# Nanobody variants against a Sphingomicrobium DUF4402 protein

A valine on a loop of the target, met by both CDR3 and the framework of the nanobody, marked the modelled binding site on the DUF4402 domain-containing protein from Sphingomicrobium. The site also included a methionine and a proline from the same loop, leucines and a glutamine on strands, and several aspartates. The binder was a nanobody (VHH) of 116 residues.

Target sequence: MQLRNLFATLSLAGALFAAPGEASAQGKSQGAKVKVKVLKPLSLTSLQDLDFGTVAVPTIASPVTISIGQDGTLDCPAPLACSGVAMPALYNVKGSKEAAVIVTIVANDLVNPIDGSRLAFTPDGPDRIQLPNNGNKGLDFAVGGAIRIEPDSSGDYEGTIEVVVDYE

Starting binder sequence: QVQLQESGGGLVQAGGSLRLSCAASGNVDGLFGMGWYRQAPGKEREFVAGIAGDLPLYADSVKGRFTISRDNAKNTVYLQMNSLKPEDTAVYYCAAKARNTKEGYWGQGTQVTVSS

The two are predicted to dock like this:
């Protein structure tokens, strides 16, 4: 007896901080949680956390924004100094060949778990992707984002990214 | 530990081509991403191109001119650089990272010089 379709349930990855890794201005990884609404056979898998590497923050008078693009490019303007190997978040989506998939991305602020301070975070990913015809391998896509670094920021920060995919 | 060895740099005229190679050795199991950064004199090191998992990624300044590829059997990544410009002159560094880790690995760098 097979219980197909009855277990094709919606996967819900909430806003809980169960995501792996820590994201920080000093080389911490940024985790992402993924929600998937699966109409047979759409699936979504997290492959890699968003990681800004380490950011050295001198005395600054006003906030400075750093970003990682979907292309993996780190924009780290002076006077900030960034080091390490930055990575965008990566996901794999599988579904019907050549179908269009709508991507919705929501994220929270980054939080320093030691002192509760927050840094604003804005995700940067595709809003629509086209699945290839490639024998059910799906398509990898990248999600970057921007962090507003506040004056006097220090320590490790982490947050989550929620990604939802649906057929168009 | 992972060691990265770059090769293929050199001097080339504007409009020309070079192919860089980066071979990874040591404890290479678990490497997820490999790619290239560059640093021109007086500038910060910047991302050029990489492969993370199976996804090629390119900085806007090199899209359409540079092509990255990987030979997983050899743990080697290649950067084909076409239509080179004097602005591409830099030391090119190979970088690699294991999945969901804080640390990355860097090569020693290879000089690329594009004369006008």
């Amino acid at each position: 007896m097979q219980l197909r379709n009855l277990f094709a349930t919606l996967s819900l990855a909430g806003a809980l901080f169960a995501a792996p890794g820590e994201a920080s201005a000093q080389g911490k990884s940024q985790g992402a949680k993924v929600k998937v609404k699966v109409l047979k056979p759409l699936s979504l898998t997290s492959l890699q956390d968003l990681d800004f590497g380490t950011v050295a923050v001198p005395t600054i008078a006003s906030p400075v924004t750093i970003s990682i693009g979907q292309d993996g490019t780190l924009d780290c303007p002076a006077p900030l100094a960034c080091s390490g190997v930055a990575m965008p978040a990566l996901y794999n989506v599988k579904g019907s060949k050549e179908a269009a998939v709508i991507v919705t991305i929501v994220a929270n602020d980054l939080v320093n778990p030691i002192d509760g301070s927050r840094l604003a975070f804005t995700p940067d990913g595709p809003d629509r992707i086209q699945l290839p015809n490639n024998g059910n391998k799906g398509l990898d896509f990248a999600v970057g984002g921007a962090i507003r670094i506040e004056p006097d920021s220090s320590g490790d920060y982490e947050g989550t990214i929620e990604v939802v995919v649906d057929y168009e | 530990q992972v060691q990265l060895q770059e090769s293929g740099g050199g001097l080339v005229q504007a409009g020309g081509s070079l192919r860089l190679s980066c071979a990874a050795s040591g404890n290479v199991d678990g490497l997820f991403g490999m790619g290239w950064y560059r640093q021109a004199p007086g500038k910060e090191r910047e991302f050029v191109a990489g492969i993370a998992g199976d996804l090629p990624l390119y900085a806007d300044s090199v899209k359409g001119r540079f092509t990255i590829s990987r030979d997983n059997a050899k743990n080697t990544v290649y950067l084909q650089m076409n239509s080179l410009k004097p602005e591409d002159t830099a030391v090119y560094y190979c970088a690699a990272k294991a999945r969901n880790t804080k640390e990355g690995y860097w090569g020693q760098g290879t000089q690329v010089t594009v004369s006008s």

All structures, and all verdicts on whether binding rose, fell or held steady, were computed rather than measured. Each mutant was built on and compared with the best design up to that point, called the template, beginning with the starting binder. Residues were numbered sequentially along each chain, without an antibody numbering scheme.

1. Bearing the Y105M replacement, the binder was predicted to bind the target less strongly. Tyr105, in CDR3, had only grazed target Val85, and with methionine there the binder could not be placed on the target with confidence. So slight a contact did not explain the loss. The aromatic ring may have supported the shape of CDR3 in a way that a flexible methionine could not. The template kept Tyr105.

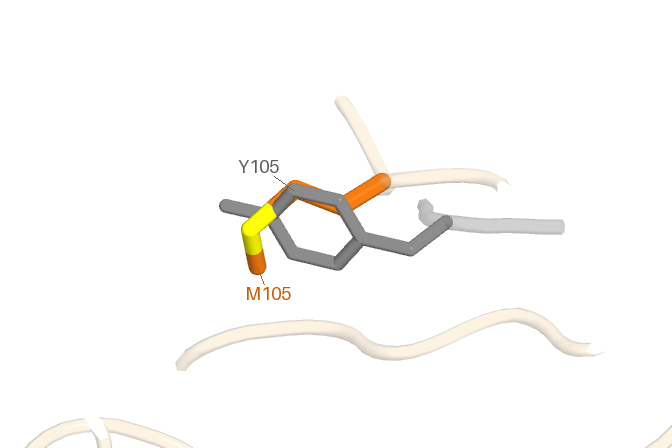
Close-up of Y105M, with the old side chain in gray and the new one in orange; target residues, blue in the close-ups, were too distant to be drawn here. Only one of the repeated predictions is pictured each time, with dashes for its possible hydrogen bonds; some don't hold up in repeat predictions, and the text doesn't count them.

2. Carrying L55Y, the binder was expected to bind worse than the template. Leu55, in CDR2, had rested against target Asp140 and Phe141, whereas the tyrosine mutant had no reliable bound model. Tyrosine brings a ring tipped with a hydroxyl, and one possible reason for the loss was that this polar tip found no room or no hydrogen-bond partner. Leu55 stayed.

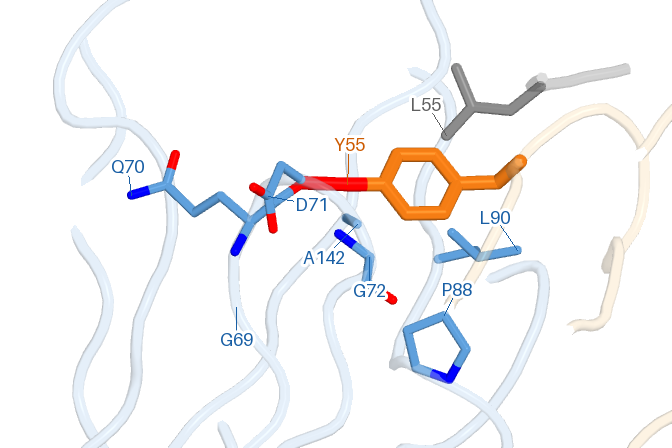
The L55Y replacement, with target residues including Asp71, Gly72, Pro88, Leu90 and Ala142.

3. Due to D54S, the modelled interaction was undermined. Asp54 of CDR2 had sat close to target Asp140, so a neutral serine might have been expected to relieve repulsion between like charges. Instead, the position of the binder became uncertain, a result the contacts did not account for. Aspartate often stabilizes tight turns and may have done so in CDR2. The replacement was dropped.

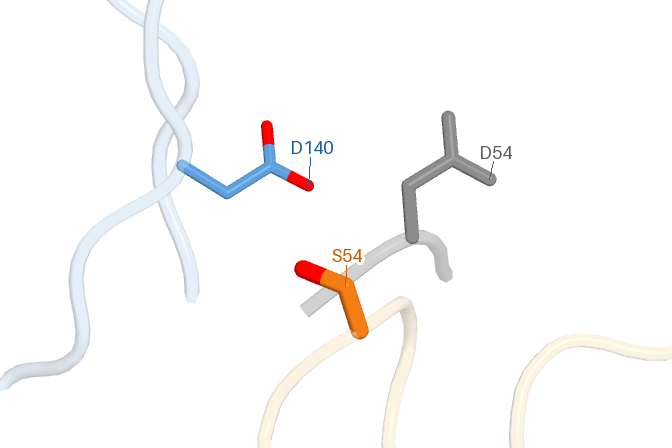
The D54S replacement beside target Asp140.

4. Bearing R99L, the binder was predicted to bind far less strongly. Arg99, in CDR3, had formed hydrogen bonds to the backbone of target Ser46 and Leu47 while also lying against Leu47. No dependable binding arrangement emerged for the mutant. A leucine side chain can supply hydrophobic contact but cannot donate hydrogen bonds, which suggested that the polar end of the arginine mattered here. Arg99 was retained.

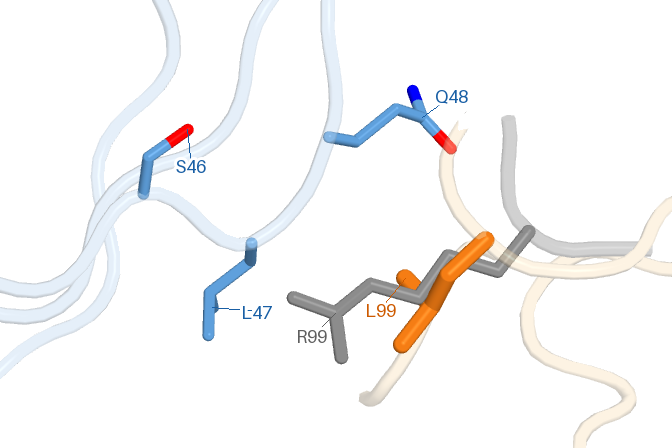
The R99L replacement with target Ser46, Leu47 and Gln48.

5. Carrying F32L/R99L, the binder was computed to bind far worse than the template. Phe32, in CDR1, had covered a largely hydrophobic patch formed by target Leu47, Gln48, Met87 and Leu90, next to the backbone held by binder Arg99. With leucine at both positions, the complex could not be modelled with confidence. Because R99L alone had already caused a large loss, the effect of the smaller side chain at position 32 could not be read from this mutant. Neither replacement was kept.

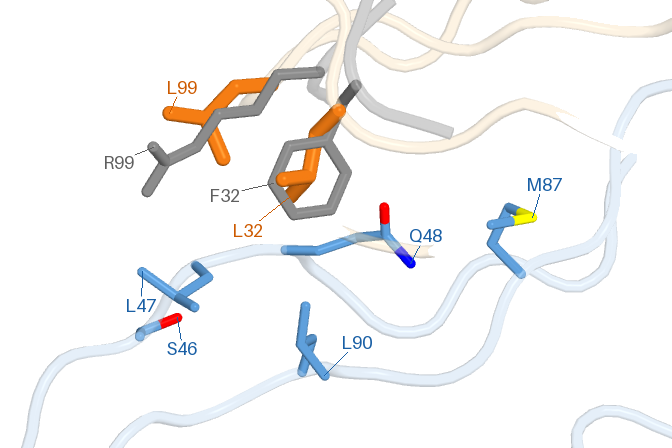
The F32L/R99L replacements with target Ser46, Leu47, Gln48, Met87 and Leu90.

6. With L55F, the predicted strength of the interaction was essentially undisturbed, although the binder shifted on the target. Where Leu55 had met target Asp140 and Phe141, the new ring lay against Asp71, Gly72, Pro88, Leu90 and Ala142. Binder Tyr37 gained contact with target Ser83 and Gly84, including a hydrogen bond to the Gly84 backbone. In exchange, binder Phe47 left target Gly72 and Thr73, and binder Leu57 left target Asp71. These gains and losses apparently cancelled. The tolerance for phenylalanine also pointed to the hydroxyl as the likely problem in L55Y. The template was unchanged.

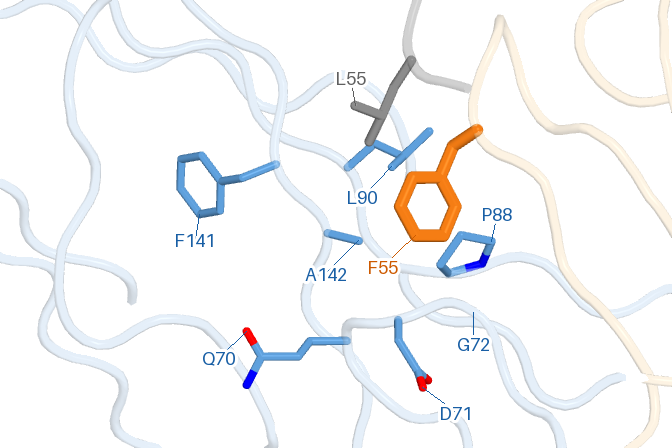
The L55F replacement among target Gln70, Asp71, Gly72, Pro88, Leu90, Phe141 and Ala142.

7. Bearing the R99Y replacement, the binder was expected to bind less strongly. The arginine that had bonded to the backbone of target Ser46 and Leu47 was gone, and the mutant had no well-defined position on the target. The loss was smaller than with leucine, perhaps because tyrosine has more reach and can still donate a hydrogen bond. Neither seemed able to stand in for the flexible chain and guanidinium group of Arg99, which remained.

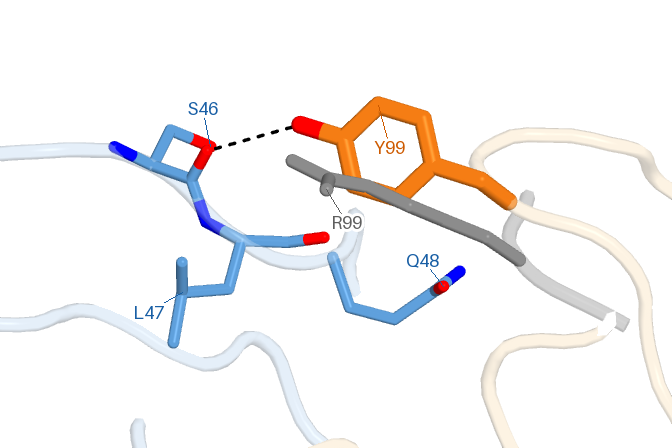
The R99Y replacement with target Ser46, Leu47 and Gln48.

8. Carrying G33F, the binder was predicted to bind better than the template. Gly33, in CDR1, had made no consistent contact with the target, while phenylalanine reached Val85 and Met87 on the target loop. Both have nonpolar side chains that pair well with an aromatic ring, so the replacement probably filled empty space and buried more hydrophobic surface. This mutant became the template.

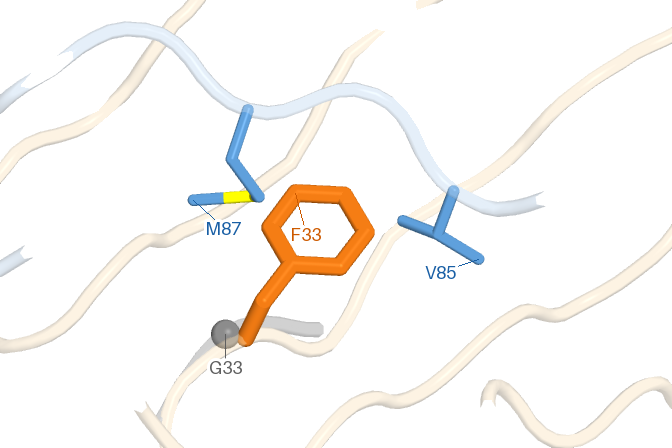
The G33F replacement with target Val85 and Met87.

9. Due to N100A, the computed interaction was severely undermined. Asn100, in CDR3, had formed hydrogen bonds to target Gln48 through both its backbone and its side chain, bonded to the backbone of target Asp49, and fitted closely against both residues. The alanine mutant gave no trustworthy complex. Removing the amide probably broke a polar network that fixed CDR3 at the end of the target strand. The template kept Asn100.

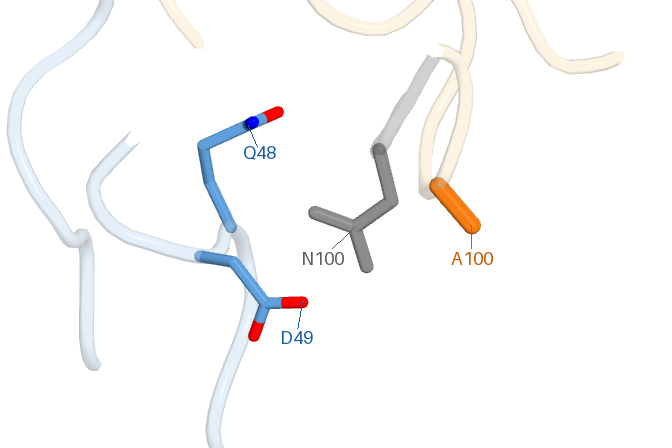
The N100A replacement with target Gln48 and Asp49.

10. Bearing Y58D/A95Y, the binder was predicted to bind far less strongly. In the template, Tyr58 of CDR2 had only brushed target Asp71, and Ala95 of CDR3 had lightly touched target Val85. The mutant could not be positioned reliably. The new aspartate may have been repelled by target Asp71, or the new tyrosine may have been too large for the space beside Val85. Neither replacement was tried alone, so the cause stayed unresolved, and both were discarded.

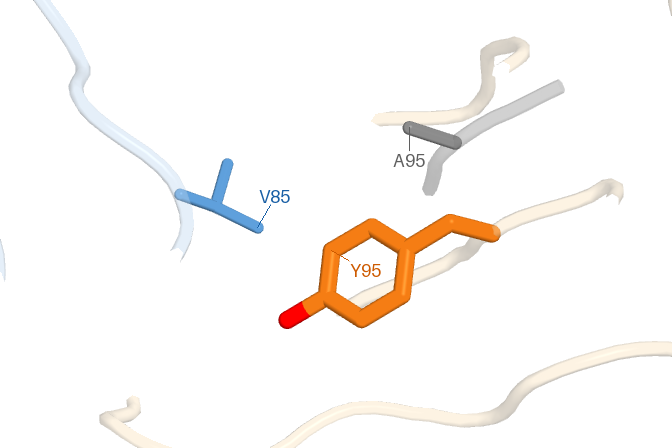
The A95Y replacement beside target Val85.

11. Carrying F32N, the binder was expected to bind far worse than the template. The Phe32 ring had spanned target Leu47, Gln48, Met87 and Leu90, and without it no convincing bound arrangement was found. Asparagine is small and polar, a poor partner for leucine and methionine side chains. This single replacement suggested that hydrophobic cover of the patch was a major part of the interface. Phe32 stayed.

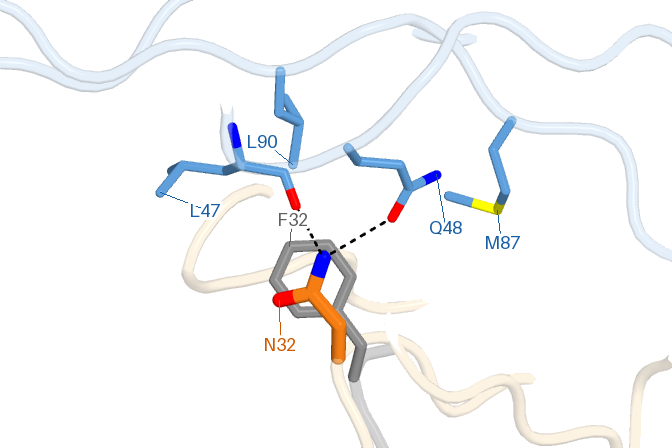
The F32N replacement with target Leu47, Gln48, Met87 and Leu90.

12. With K102R, the modelled interaction remained about as strong as before. Lys102, in CDR3, had no lasting contact with the target, whereas arginine formed a salt bridge with target Asp156. Ion pairs at the rim of an interface often add little, since water competes for both charges and a long side chain must give up mobility. That may have applied here. The mutant was not adopted.

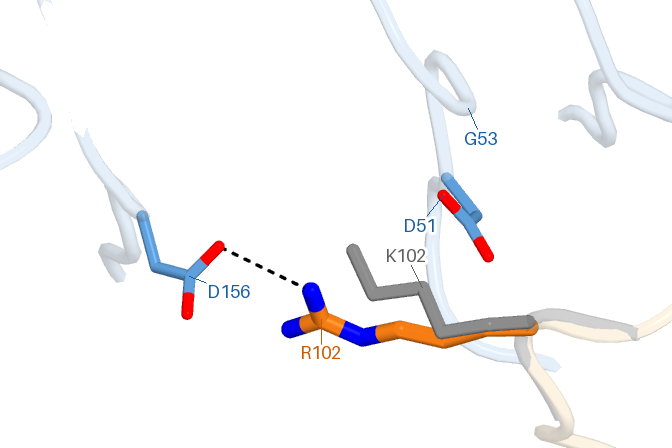
The K102R replacement with target Asp51, Gly53 and Asp156.

13. Bearing the A52L replacement, the binder was predicted to bind more strongly. Ala52, in CDR2, had scarcely reached target Met87 and Leu90. The longer leucine settled against target Gln48, Pro88 and Leu90, adjoining the surface covered by binder Phe32. It probably extended the hydrophobic centre of the interface by turning a loose approach into a close fit. The mutant became the template, which now held G33F/A52L.

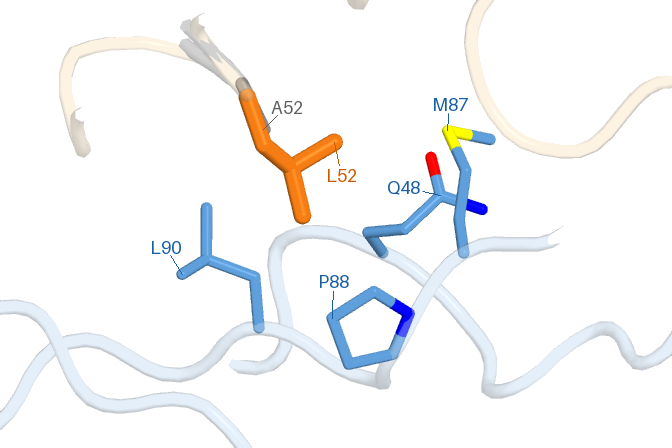
The A52L replacement with target Gln48, Met87, Pro88 and Leu90.

14. Carrying N100V, the binder was computed to bind far worse than the template. Asn100 had still been hydrogen-bonded to target Gln48 and the backbone of Asp49, and the valine mutant lacked a credible bound model. Valine is closer to asparagine in size than alanine is, yet both caused large losses. The position therefore appeared to need the hydrogen bonding of the amide, which nonpolar bulk could not replace. Asn100 was retained.

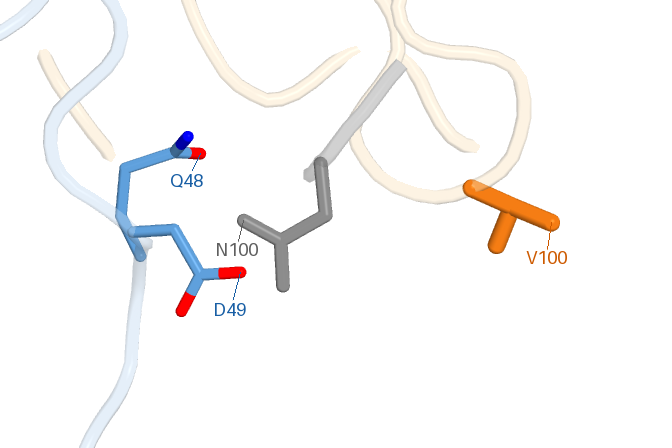
The N100V mutant laid onto the pose of the template, with target Gln48 and Asp49.

15. Due to T101A/K102R, the predicted interaction was reinforced. Position 101, in CDR3, only skimmed target Asp51, whether it held threonine or alanine. Lys102 had made no steady contact, and Arg102 this time just reached target Asp156, without the salt bridge seen earlier. These contacts did not explain the gain. K102R alone had been neutral, which hinted at a role for Ala101 or for the pair, but that comparison predated A52L and could not settle the credit. Both replacements entered the template.

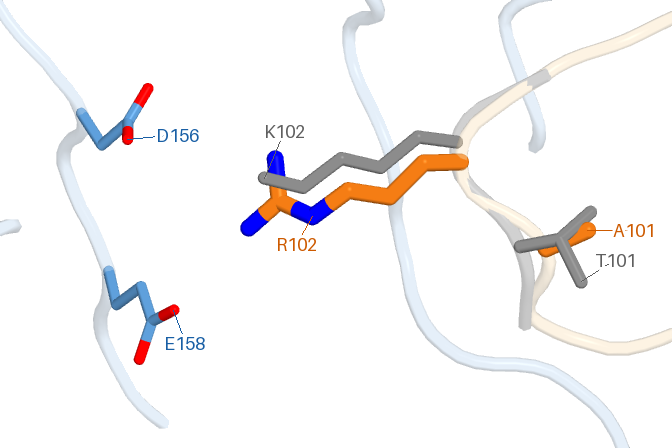
The T101A/K102R replacements with target Asp156 and Glu158.

16. Bearing K97A, the binder was expected to bind less strongly. Lys97, in CDR3, had formed a salt bridge with target Asp51, donated a hydrogen bond to the backbone of target Val85 and lain against that valine. Alanine kept none of this and made only a faint contact with target Met87. The lysine seemed to suit this spot because it offered both a hydrocarbon stem for the valine and a charged tip for the polar groups nearby. The template kept Lys97.

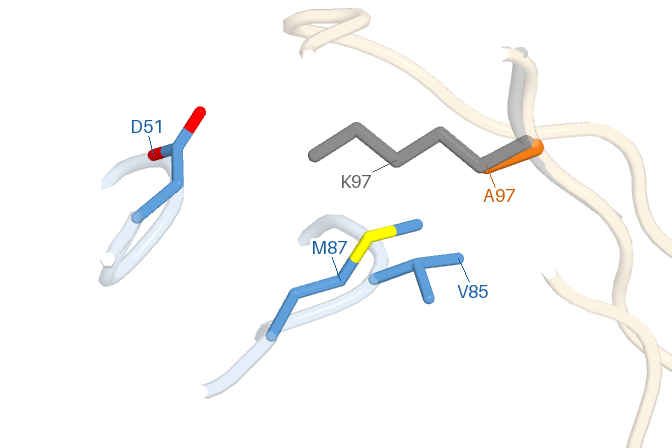
The K97A replacement with target Asp51, Val85 and Met87.

17. Carrying A59N, the binder was predicted to bind much like the template. Ala59, at the end of CDR2, had been in marginal contact with target Asp71 and Thr73, and asparagine was no more engaged. Its amide gained no hydrogen bond to the target, consistent with a peripheral position that had room for either residue. The replacement was not carried forward.

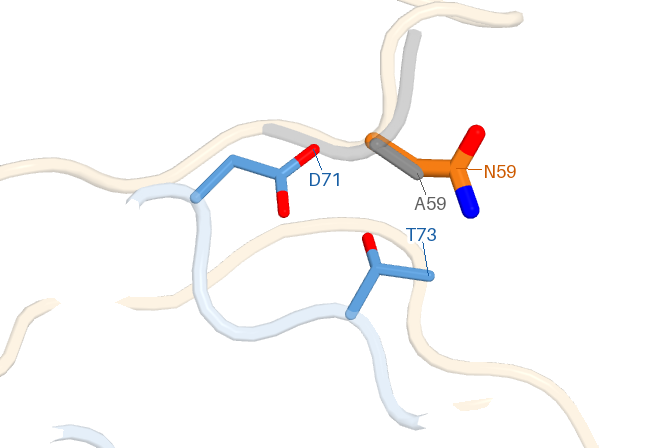
The A59N replacement with target Asp71 and Thr73.

The best design overall was mutant 15, which differed from the starting binder by G33F/A52L/T101A/K102R. It was predicted to bind far better than the start, and its interface was modelled with confidence.

Final binder sequence: QVQLQESGGGLVQAGGSLRLSCAASGNVDGLFFMGWYRQAPGKEREFVAGILGDLPLYADSVKGRFTISRDNAKNTVYLQMNSLKPEDTAVYYCAAKARNAREGYWGQGTQVTVSS

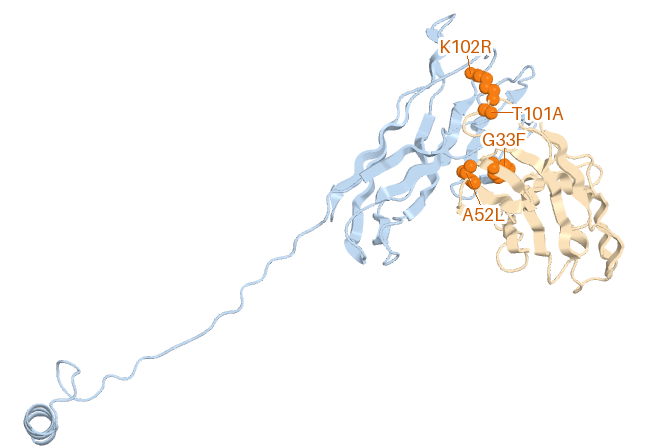
The whole final complex, with the target in pale blue, the binder in pale orange and the side chains that differ from the start as orange spheres.

Against this target, the predictions favored broad hydrophobic cover of target Leu47, Val85, Met87, Pro88 and Leu90. On the binder, that meant aromatic rings at positions 32 and 33 and a leucine at 52. In the final model these were flanked by Leu55 and Leu57 of CDR2, while framework Tyr37 and Trp106 met target Val85 and framework Phe47 met target Gly72 and Thr73. The predictions also favored specific polar side chains in CDR3, each of which bonded to target backbone: lysine at 97 for target Val85 and the charge of Asp51, arginine at 99 for target Leu47, and asparagine at 100 for target Gln48 and Asp49. Binder Ala101 and Arg102 were favored together, for no evident structural reason.

The changes to avoid, by the same predictions, were replacing those polar CDR3 residues with nonpolar ones, putting tyrosine at 55 or 99, placing a small polar residue at 32, and combining Y58D with A95Y. Binder Asp54 and Tyr105 were also better retained, although their contacts gave little sign of it. Phenylalanine at 55, asparagine at 59 and a lone arginine at 102 were tolerated but brought no predicted gain.